# Reading an antibody interface on an ANR family regulator

The target is an ANR family transcriptional regulator from Lelliottia, possibly a single domain of it, and the binder is an antibody Fv. Every structure and binding outcome here comes from computer prediction, with nothing measured in the laboratory.

Target sequence: MVLAEGGELTELRRYERARYLEFAAAAARHEREGRYTAAAESWGEALKTARGVDVDWSQSRLTLCLMYARSPHPPRTAADRTAMVG

Starting design: VH: EVQLVESGGGVVQPGRSLRLSCAASGFTIDMYQMHWVRQAPGKGPEWVAVIYPVTDNKHSADSVKGRFTISRDNSFNTLYLQMNSLGPEDTAVYYCARAKPPPEIPSGNRGFDFWGQGTLVTVSS VL: QSVLTQPPSVSGAPGQRVTISCTGSSSNIGADYEVHWYQQLPGRAPKLLIFDNNERPSGVPDRFSGSKSGTSASLAITGLQTEDEAYYYCQSYDDDLNARVFGGGTKVTVL

Predicted complex (target, then binder):
């Protein structure tokens, strides 16, 4: 394990966040398309790589997607979905 | 329309407690990332605490950890801040803030798109 | 001591361009966390001006723009108008503090 100051720590943090955002972007696309089971799976992958503020957020999104996957009348518009996001 | 109205501020002696309330209308508070942010006189804002939607995961700034607790009551669509062991450094206007719903970037670091007008807390020494 | 550093003031004549810097570190802006900007008129709550580095909320004029590079961010105001006289704050997230962090604010004065 490399414990670095300045430049190396910056590159590690940027790399880790880029990995998280890649999975989370896929999850968000599934949400926008109403594919909530697939979204939940992608949020689950994002959560494995999440750190800091992204942990709580991806947990919230995962939970919401699981709720929507079980809903008899899932939201069908971006406005409905944005009302559900913190 | 979205509104946030804070209440419960006042003047208190050091060591005392206060509970702030933030009544929300125009949206369902338990479905948004909600925050408390404070601003001491003549200074910039300081983030205090967050509660996340659905899971109710909570975090607070180190400066208030163990003393302040964010919570919400979905029945009254109201956010709370319980403030214990108040000191002069806690003197500020306290704002309730809502995190902007997600854009194209799926990040938990959201901008605050609605703020209340704030409630003043003064801790006199 | 604000975690994000902003100049205390900038000024410009009507019609001019002003910029406001927001300098962070490897634990916040440098970790590729988004920067948000707020405008605060005297006696008022802050208002979201720019989010996610460079996005404008509905109703914010396109003369306001934001950018981020390395460990720093910048807010630009072109075509400066009298009503732009206010305090401006940058905000991001910091990994080491596990907290949202704000700049100390910049007073924009219109001459």
């Amino acid at each position: 394990m490399v414990l670095a100051e300045g430049g190396e720590l910056t590159e590690l943090r940027r790399y880790e966040r880029a990995r998280y955002l890649e999975f989370a972007a896929a999850a968000a696309r599934h949400e926008r398309e109403g594919r909530y089971t697939a979204a939940a799976e992608s949020w689950g992958e994002a959560l494995k790589t999440a750190r800091g503020v992204d942990v709580d957020w991806s947990q919230s999104r995962l939970t919401l997607c699981l709720m929507y996957a079980r809903s008899p009348h899932p939201p069908r518009t971006a406005a409905d979905r944005t009302a559900m996001v913190g | 329309e979205v509104q946030l109205v804070e209440s419960g501020g006042g003047v208190v002696q050091p060591g005392r407690s206060l509970r702030l309330s933030c009544a929300a209308s125009g949206f369902t508070i338990d479905m948004y990332q909600m925050h408390w942010v404070r601003q001491a006189p003549g200074k910039g804002p300081e983030w205090v605490a967050v509660i996340y939607p659905v899971t109710d995961n909570k975090h607070s700034a180190d400066s208030v950890k163990g003393r302040f607790t964010i919570s919400r009551d979905n029945s009254f669509n109201t956010l709370y801040l319980q403030m214990n062991s108040l000191g002069p450094e806690d003197t500020a206007v306290y704002y309730c803030a809502r995190a902007k719903p997600p854009p194209e970037i799926p990040s938990g670091n959201r901008g605050f798109d609605f703020w209340g007008q704030g409630t003043l807390v003064t801790v006199s020494s | 001591q604000s975690v994000l550093t902003q100049p205390p003031s900038v000024s410009g004549a009507p019609g001019q361009r002003v910029t406001i810097s927001c300098t962070g570190s490897s634990s916040n802006i440098g970790a590729d966390y988004e920067v948000h900007w707020y405008q605060q008129l005297p006696g008022r709550a802050p208002k979201l001006l720019i989010f996610d580095n460079n996005e404008r909320p509905s109703g914010v004029p396109d003369r306001f723009s934001g950018s981020k590079s390395g460990t720093s961010a910048s807010l630009a105001i072109t075509g400066l108008q009298t009503e732009d006289e206010a305090y401006y704050y940058c905000q991001s997230y910091d990994d080491d503090l596990n907290a949202r962090v704000f700049g100390g604010g910049t007073k924009v004065t219109v001459l």

H: marks the binder's heavy chain and L: its light chain, while unprefixed residues belong to the target. Numbering is sequential along each chain and follows no antibody scheme.

In the starting design, CDR-H2 lies against the helical stretch from Asp56 to Met67, and CDR-H3 reaches Arg17, Tyr20 and Asp54. The light chain forms salt bridges with Arg13, Arg17 and Arg51. Each round modifies the best design so far, called the current lead, and is compared with it.

## Round 1: L:Y93K

L:Tyr93, in CDR-L3, rests against Gly52 and Val53 and hydrogen-bonds to the Val53 backbone. What happens when lysine takes its place?

The variant is predicted to bind far worse, and the starting design stays. No reliable binding arrangement emerges. Lysine probably cannot replace the ring's broad packing surface, and it brings positive charge toward an arginine-rich region.

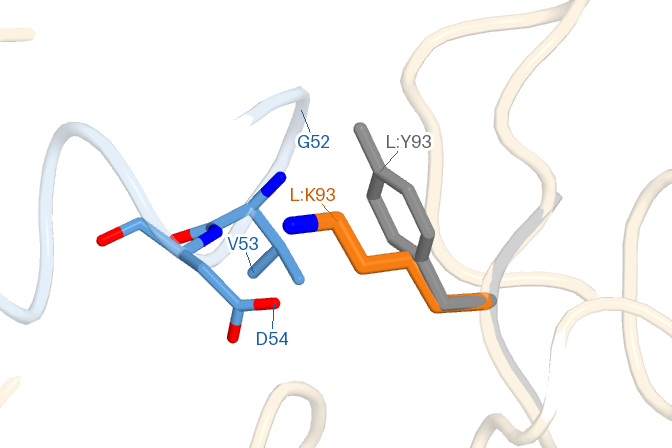
L:Y93K is laid onto the earlier pose beside Gly52, Val53 and Asp54, with the old side chain gray, the new one orange and target residues blue. Throughout, dashed lines are the polar contacts of just the one model drawn; the description keeps to bonds found in a majority of the models.

## Round 2: H:K100P

H:Lys100, in CDR-H3, only grazes Gly86 at the target's C-terminus. How does proline fare here?

The modelled interaction gets stronger, and this becomes the current lead. H:Pro100 and L:Phe51 now pack against Met84, H:Gln33 meets Trp57, and H:Tyr32 hydrogen-bonds to Asp80. Removing a long, charged side chain may let the target's tail settle closer.

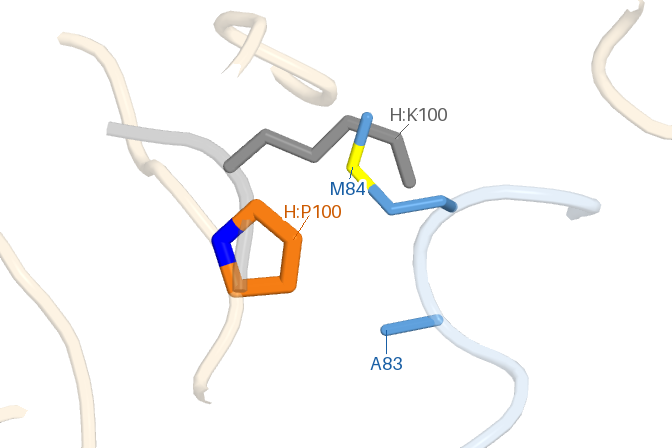
H:K100P is shown with Ala83 and Met84.

## Round 3: H:T55N, H:P103W and L:N98H

H:Thr55 hydrogen-bonds to Ser60 and packs against it and Thr63. H:Pro103 touches Arg81 and makes a backbone hydrogen bond to Arg32, while L:Asn98 brushes Gly52 and Val53. What do three larger side chains do?

Together they are predicted to impair binding, so they are dropped. H:Asn55 touches Ser60 without the hydrogen bond, H:Trp103 makes only glancing contacts, and L:His98 finds no steady partner. The lost hydrogen bonds may outweigh small packing gains elsewhere, though no single substitution can be blamed.

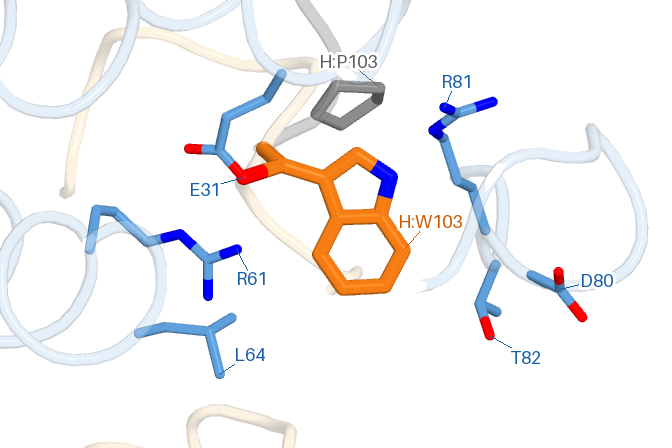
H:P103W is shown near Glu31, Arg61, Leu64, Asp80, Arg81 and Thr82, with the old binder laid onto the new pose.

## Round 4: H:Y52R

H:Tyr52, in CDR-H2, lies against Asp56 and Trp57. How does arginine compare?

Predicted binding is much worse, and the current lead stands. H:Arg52 forms a salt bridge with Asp56 but gives up Trp57, and neighboring H:Pro53 loses its backbone hydrogen bond to Ser60. Aromatic packing seems to be worth more here than a charge pair.

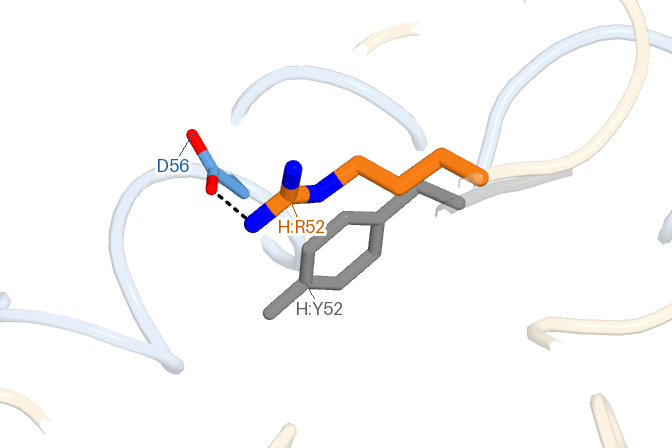
H:Y52R is shown with Asp56, the old binder laid onto the new pose.

## Round 5: H:P100Y, L:Y33F and L:F51I

H:Pro100 and the framework residue L:Phe51 both contact Met84, and L:Tyr33 lies against Arg17. What follows from adding one aromatic ring, removing another and taking the hydroxyl off a third?

The modelled interaction gets far weaker, and the set is discarded. Without a dependable pose, the cause stays open. Reshaping both partners of Met84 could matter, as could the missing hydroxyl near Arg17.

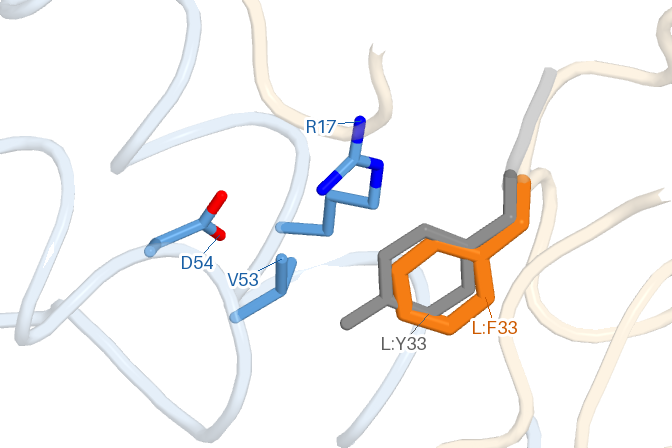
L:Y33F is laid onto the earlier pose near Arg17, Val53 and Asp54.

## Round 6: H:P103S, H:D113K and L:S58W

H:Pro103 contacts Arg32 and Arg81, H:Asp113 touches Met84, and L:Ser58 touches Gly86. How does the interface respond to a serine, a charge reversal and a tryptophan?

Predicted binding is about the same, so the current lead is kept. All three new residues merely skim the target. The original contacts may contribute little, although opposing effects could cancel.

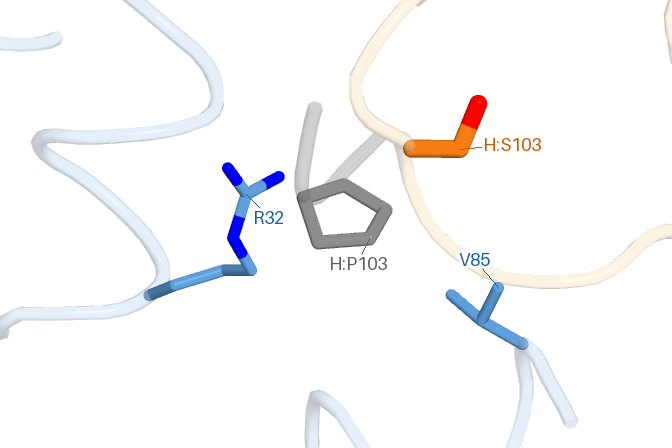
H:P103S is shown with Arg32 and Val85, the old binder laid onto the new pose.

## Round 7: H:T55S, H:S107K and L:D95T

H:Thr55 hydrogen-bonds to Ser60, H:Ser107 does the same with Arg17, and L:Asp95 pairs with Arg51. What if all three polar side chains change?

This combination is predicted to bind far worse and is set aside. Simple packing replaces all three polar links: H:Ser55 on Ser60, H:Lys107 on Leu21 and L:Thr95 on Arg13. Removing an acid and adding a base probably suits this arginine-rich face poorly, but the effects cannot be separated.

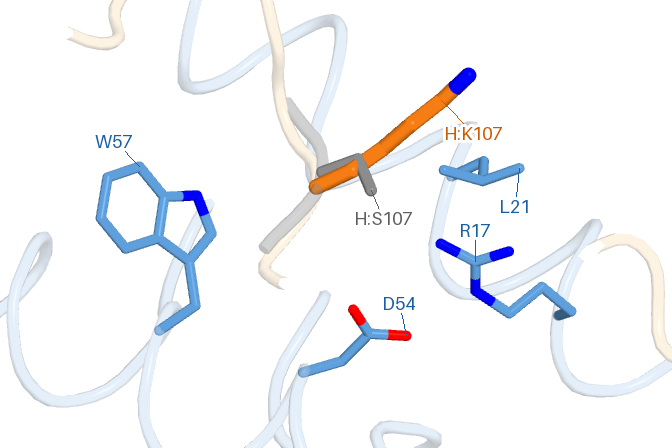
H:S107K is shown with Arg17, Leu21, Asp54 and Trp57.

## Round 8: H:Q33I, H:G108L and L:P57G

H:Gln33 packs against Trp57, H:Gly108 lightly touches Val53, Asp54 and Trp57, and L:Pro57 grazes Met84 and Val85. What comes of more hydrophobic bulk around Trp57 and a more flexible CDR-L2?

The substitutions are predicted to impair binding severely, and none is kept. H:Ile33 still meets Trp57, H:Leu108 presses on all three of the glycine's neighbors, and L:Gly57 has no lasting contact. The pose shifts, and L:Tyr93 loses Gly52. One possibility is that leucine wedges into a space too tight for it.

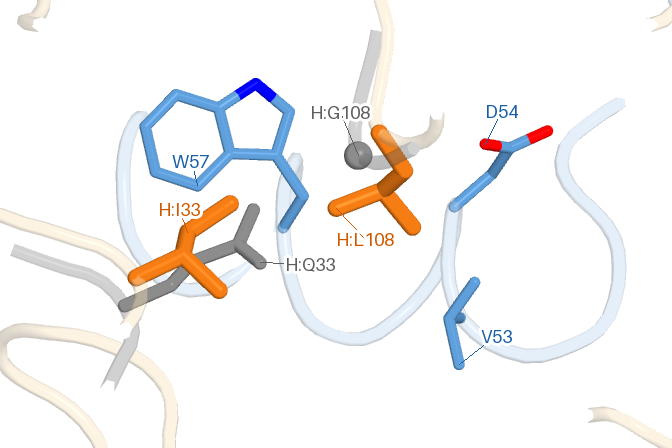
H:G108L and H:Q33I are shown with Val53, Asp54 and Trp57.

## Round 9: H:N57S, L:F51L and L:D95T

H:Asn57 hydrogen-bonds to Asp56, L:Phe51 contacts Met84, and L:Asp95 forms its salt bridge with Arg51. How do serine, leucine and threonine serve in these places?

The modelled interaction becomes much weaker, leaving the current lead in place. No trustworthy pose is found. Shortening H:Asn57 and neutralizing L:Asp95 could remove two polar anchors at once. L:D95T also appears in round 7, which makes it suspect without isolating it.

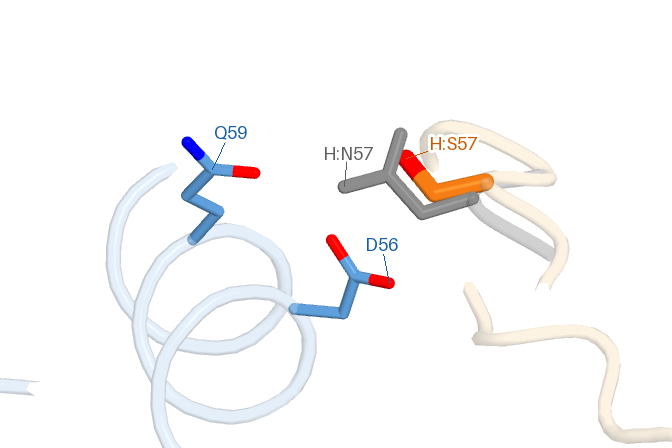
H:N57S is laid onto the earlier pose beside Asp56 and Gln59.

## Round 10: H:P101K

H:Pro101, in CDR-H3, sits against Asp80. What does a lysine do next to this acid?

Binding is predicted to be far worse, and the proline stays. The variant has no convincing placement on the target. Proline may hold the loop in shape, or nearby Arg76 and Arg81 may repel the lysine.

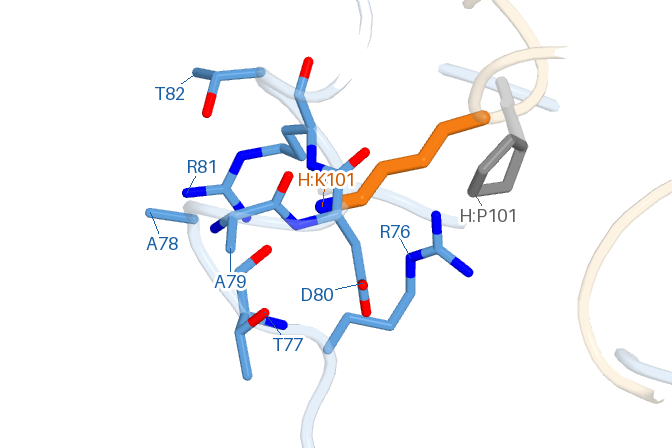
H:P101K is laid onto the earlier pose beside target residues Arg76 through Thr82.

## Round 11: H:T28S, H:E104G and H:R110Q

H:Thr28 has no steady partner, H:Glu104 brushes Arg32 and Arg81, and H:Arg110 brushes Trp57 and Met84. What is the effect of trimming all three?

The design is predicted to bind better and becomes the current lead. H:Ser28 stays out of contact and H:Gly104 skims Ala28 and Arg32, while H:Gln110 packs against Trp57. H:Ile105 gains a backbone hydrogen bond to Trp57 and H:Val54 reaches Thr63, although the H:Tyr32 bond to Asp80 and the L:Ser58 contact with Gly86 disappear. CDR-H3 may seat better around Trp57, but the credit belongs to the whole set.

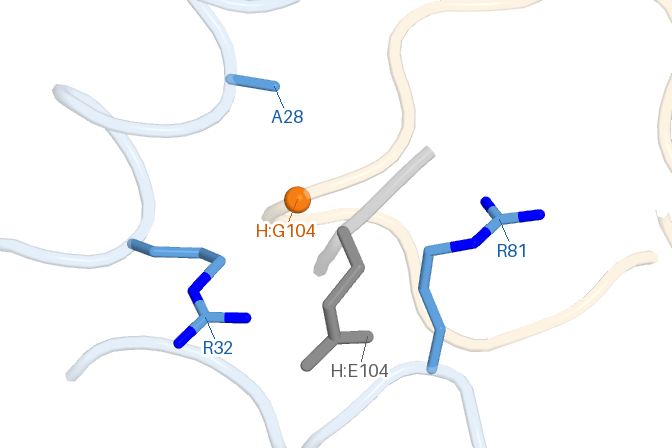
H:E104G is shown with Ala28, Arg32 and Arg81.

## Round 12: L:G30R

L:Gly30, in CDR-L1, makes slight contact with Thr10 and Arg14. How is an arginine received here?

The substitution is predicted to impair binding greatly and is not adopted. No reliable pose remains. A bulky cation beside Arg13, Arg14 and Arg17 probably brings crowding and repulsion, and the loop may also need glycine's backbone freedom.

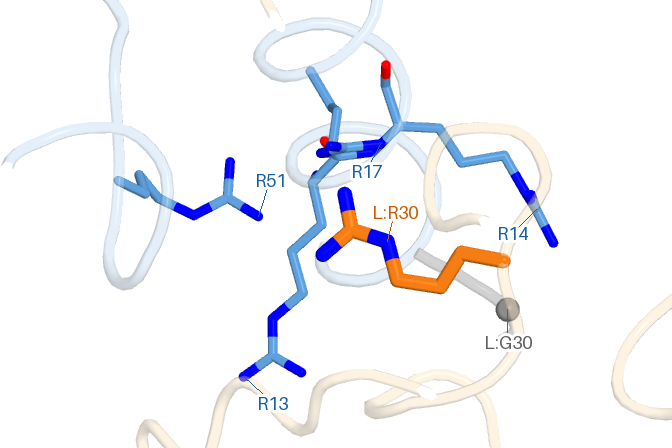
L:G30R is laid onto the earlier pose near Arg13, Arg14, Arg17 and Arg51.

## Round 13: H:P100G

In the current lead, H:Pro100 no longer touches the target consistently. What happens when glycine replaces it?

The modelled interaction is essentially unchanged, and proline is retained. Glycine makes no steady contact either, and H:Pro102 loses Arg61. The gain in round 2 may therefore owe more to removing lysine than to proline's rigidity, though the surrounding sequence has since changed.

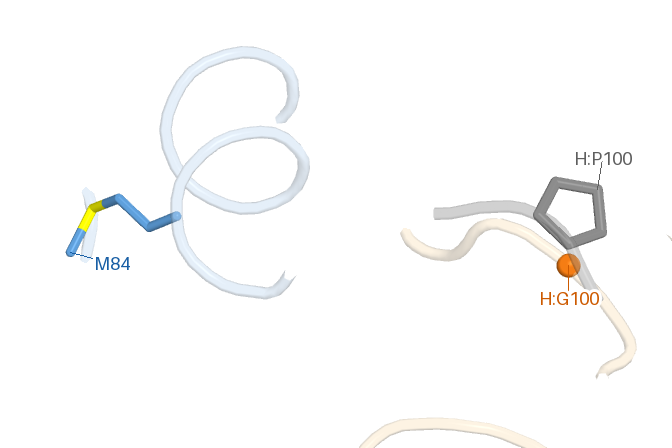
H:P100G is shown with Met84.

## Round 14: L:A31G

L:Ala31, in CDR-L1, packs against Arg13. What does removing its methyl group do?

The variant is predicted to bind about as well, so the current lead stays. L:Gly31 only grazes Arg13, Arg14 and Arg17, while L:Asp95 gains a salt bridge with Arg13. The methyl appears dispensable, or the new charge pair offsets its loss.

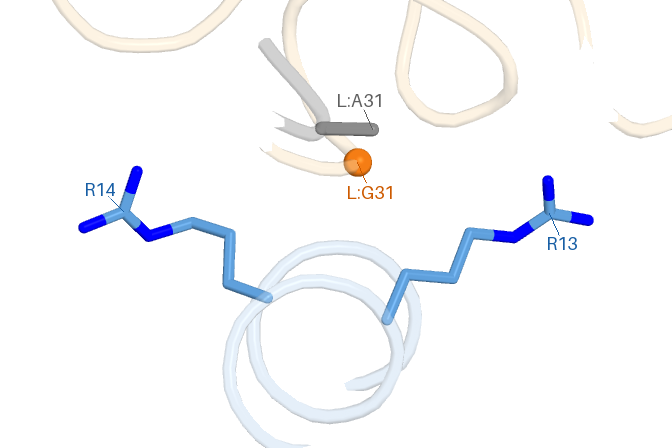
L:A31G is shown with Arg13 and Arg14.

## Round 15: L:A31V

The same L:Ala31, resting on Arg13, now becomes valine. How does a branched side chain fit?

Predicted binding hardly changes, and alanine is kept. L:Val31 maintains the Arg13 contact, and L:Asp95 again pairs with that arginine. Together with the glycine result, this suggests a position that tolerates several small, uncharged residues.

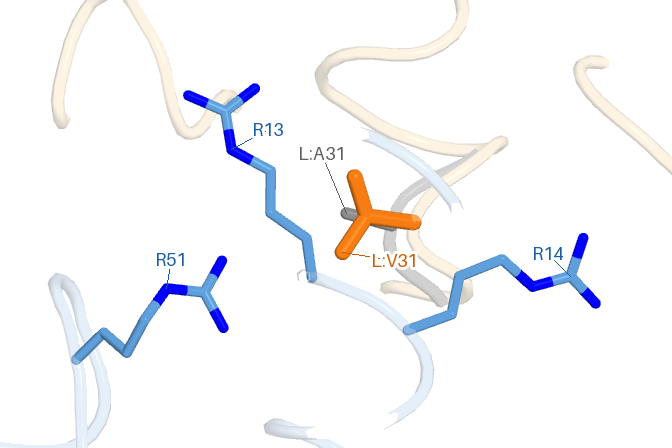
L:A31V is shown with Arg13, Arg14 and Arg51.

## The resulting design

The best design overall comes from round 11 and carries H:T28S, H:K100P, H:E104G and H:R110Q. It is predicted to bind far better than the start, with a confidently modelled interface.

Final design: VH: EVQLVESGGGVVQPGRSLRLSCAASGFSIDMYQMHWVRQAPGKGPEWVAVIYPVTDNKHSADSVKGRFTISRDNSFNTLYLQMNSLGPEDTAVYYCARAPPPPGIPSGNQGFDFWGQGTLVTVSS VL: QSVLTQPPSVSGAPGQRVTISCTGSSSNIGADYEVHWYQQLPGRAPKLLIFDNNERPSGVPDRFSGSKSGTSASLAITGLQTEDEAYYYCQSYDDDLNARVFGGGTKVTVL

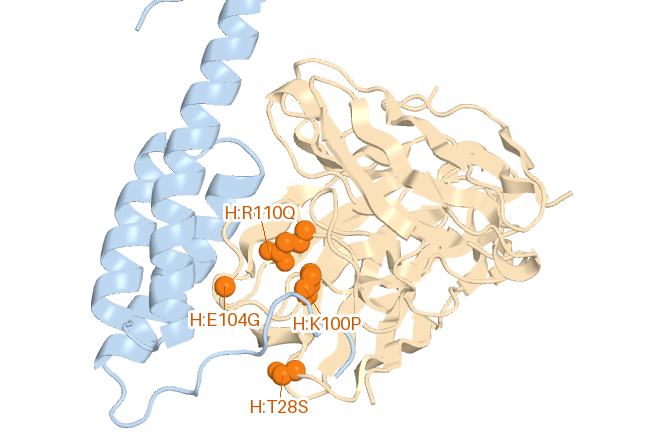
The whole final complex shows the target in pale blue and the binder in pale orange, with side chains that differ from the start as orange spheres.

## What the predictions favor on this target

The predictions favor aromatic packing at H:Tyr52, against Asp56 and Trp57, and at L:Tyr93, against Gly52 and Val53. Trp57 is a hub, also meeting H:Gln33, H:Pro53, H:Pro102, H:Ile105 and H:Gln110. Proline at H:101 and glycine at L:30 are worth keeping, though each is tested against only one alternative.

The target's Arg13, Arg17 and Arg51 are met by acids, namely L:Asp96, L:Glu34 and L:Asp95. Short polar side chains supply hydrogen bonds, from H:Asn57 to Asp56 and Gln59 and from H:Ser107 to Arg17, while H:Gly108 fits closely against Asp54. Support for these comes from modelled contacts and combined substitutions, so it is less direct.

Positions H:100 and L:31 accept more than one compact, uncharged residue. The clearest thing to avoid is a long, positive side chain in the interface: every lysine or arginine introduced alone is predicted to weaken binding sharply, even when it forms a salt bridge.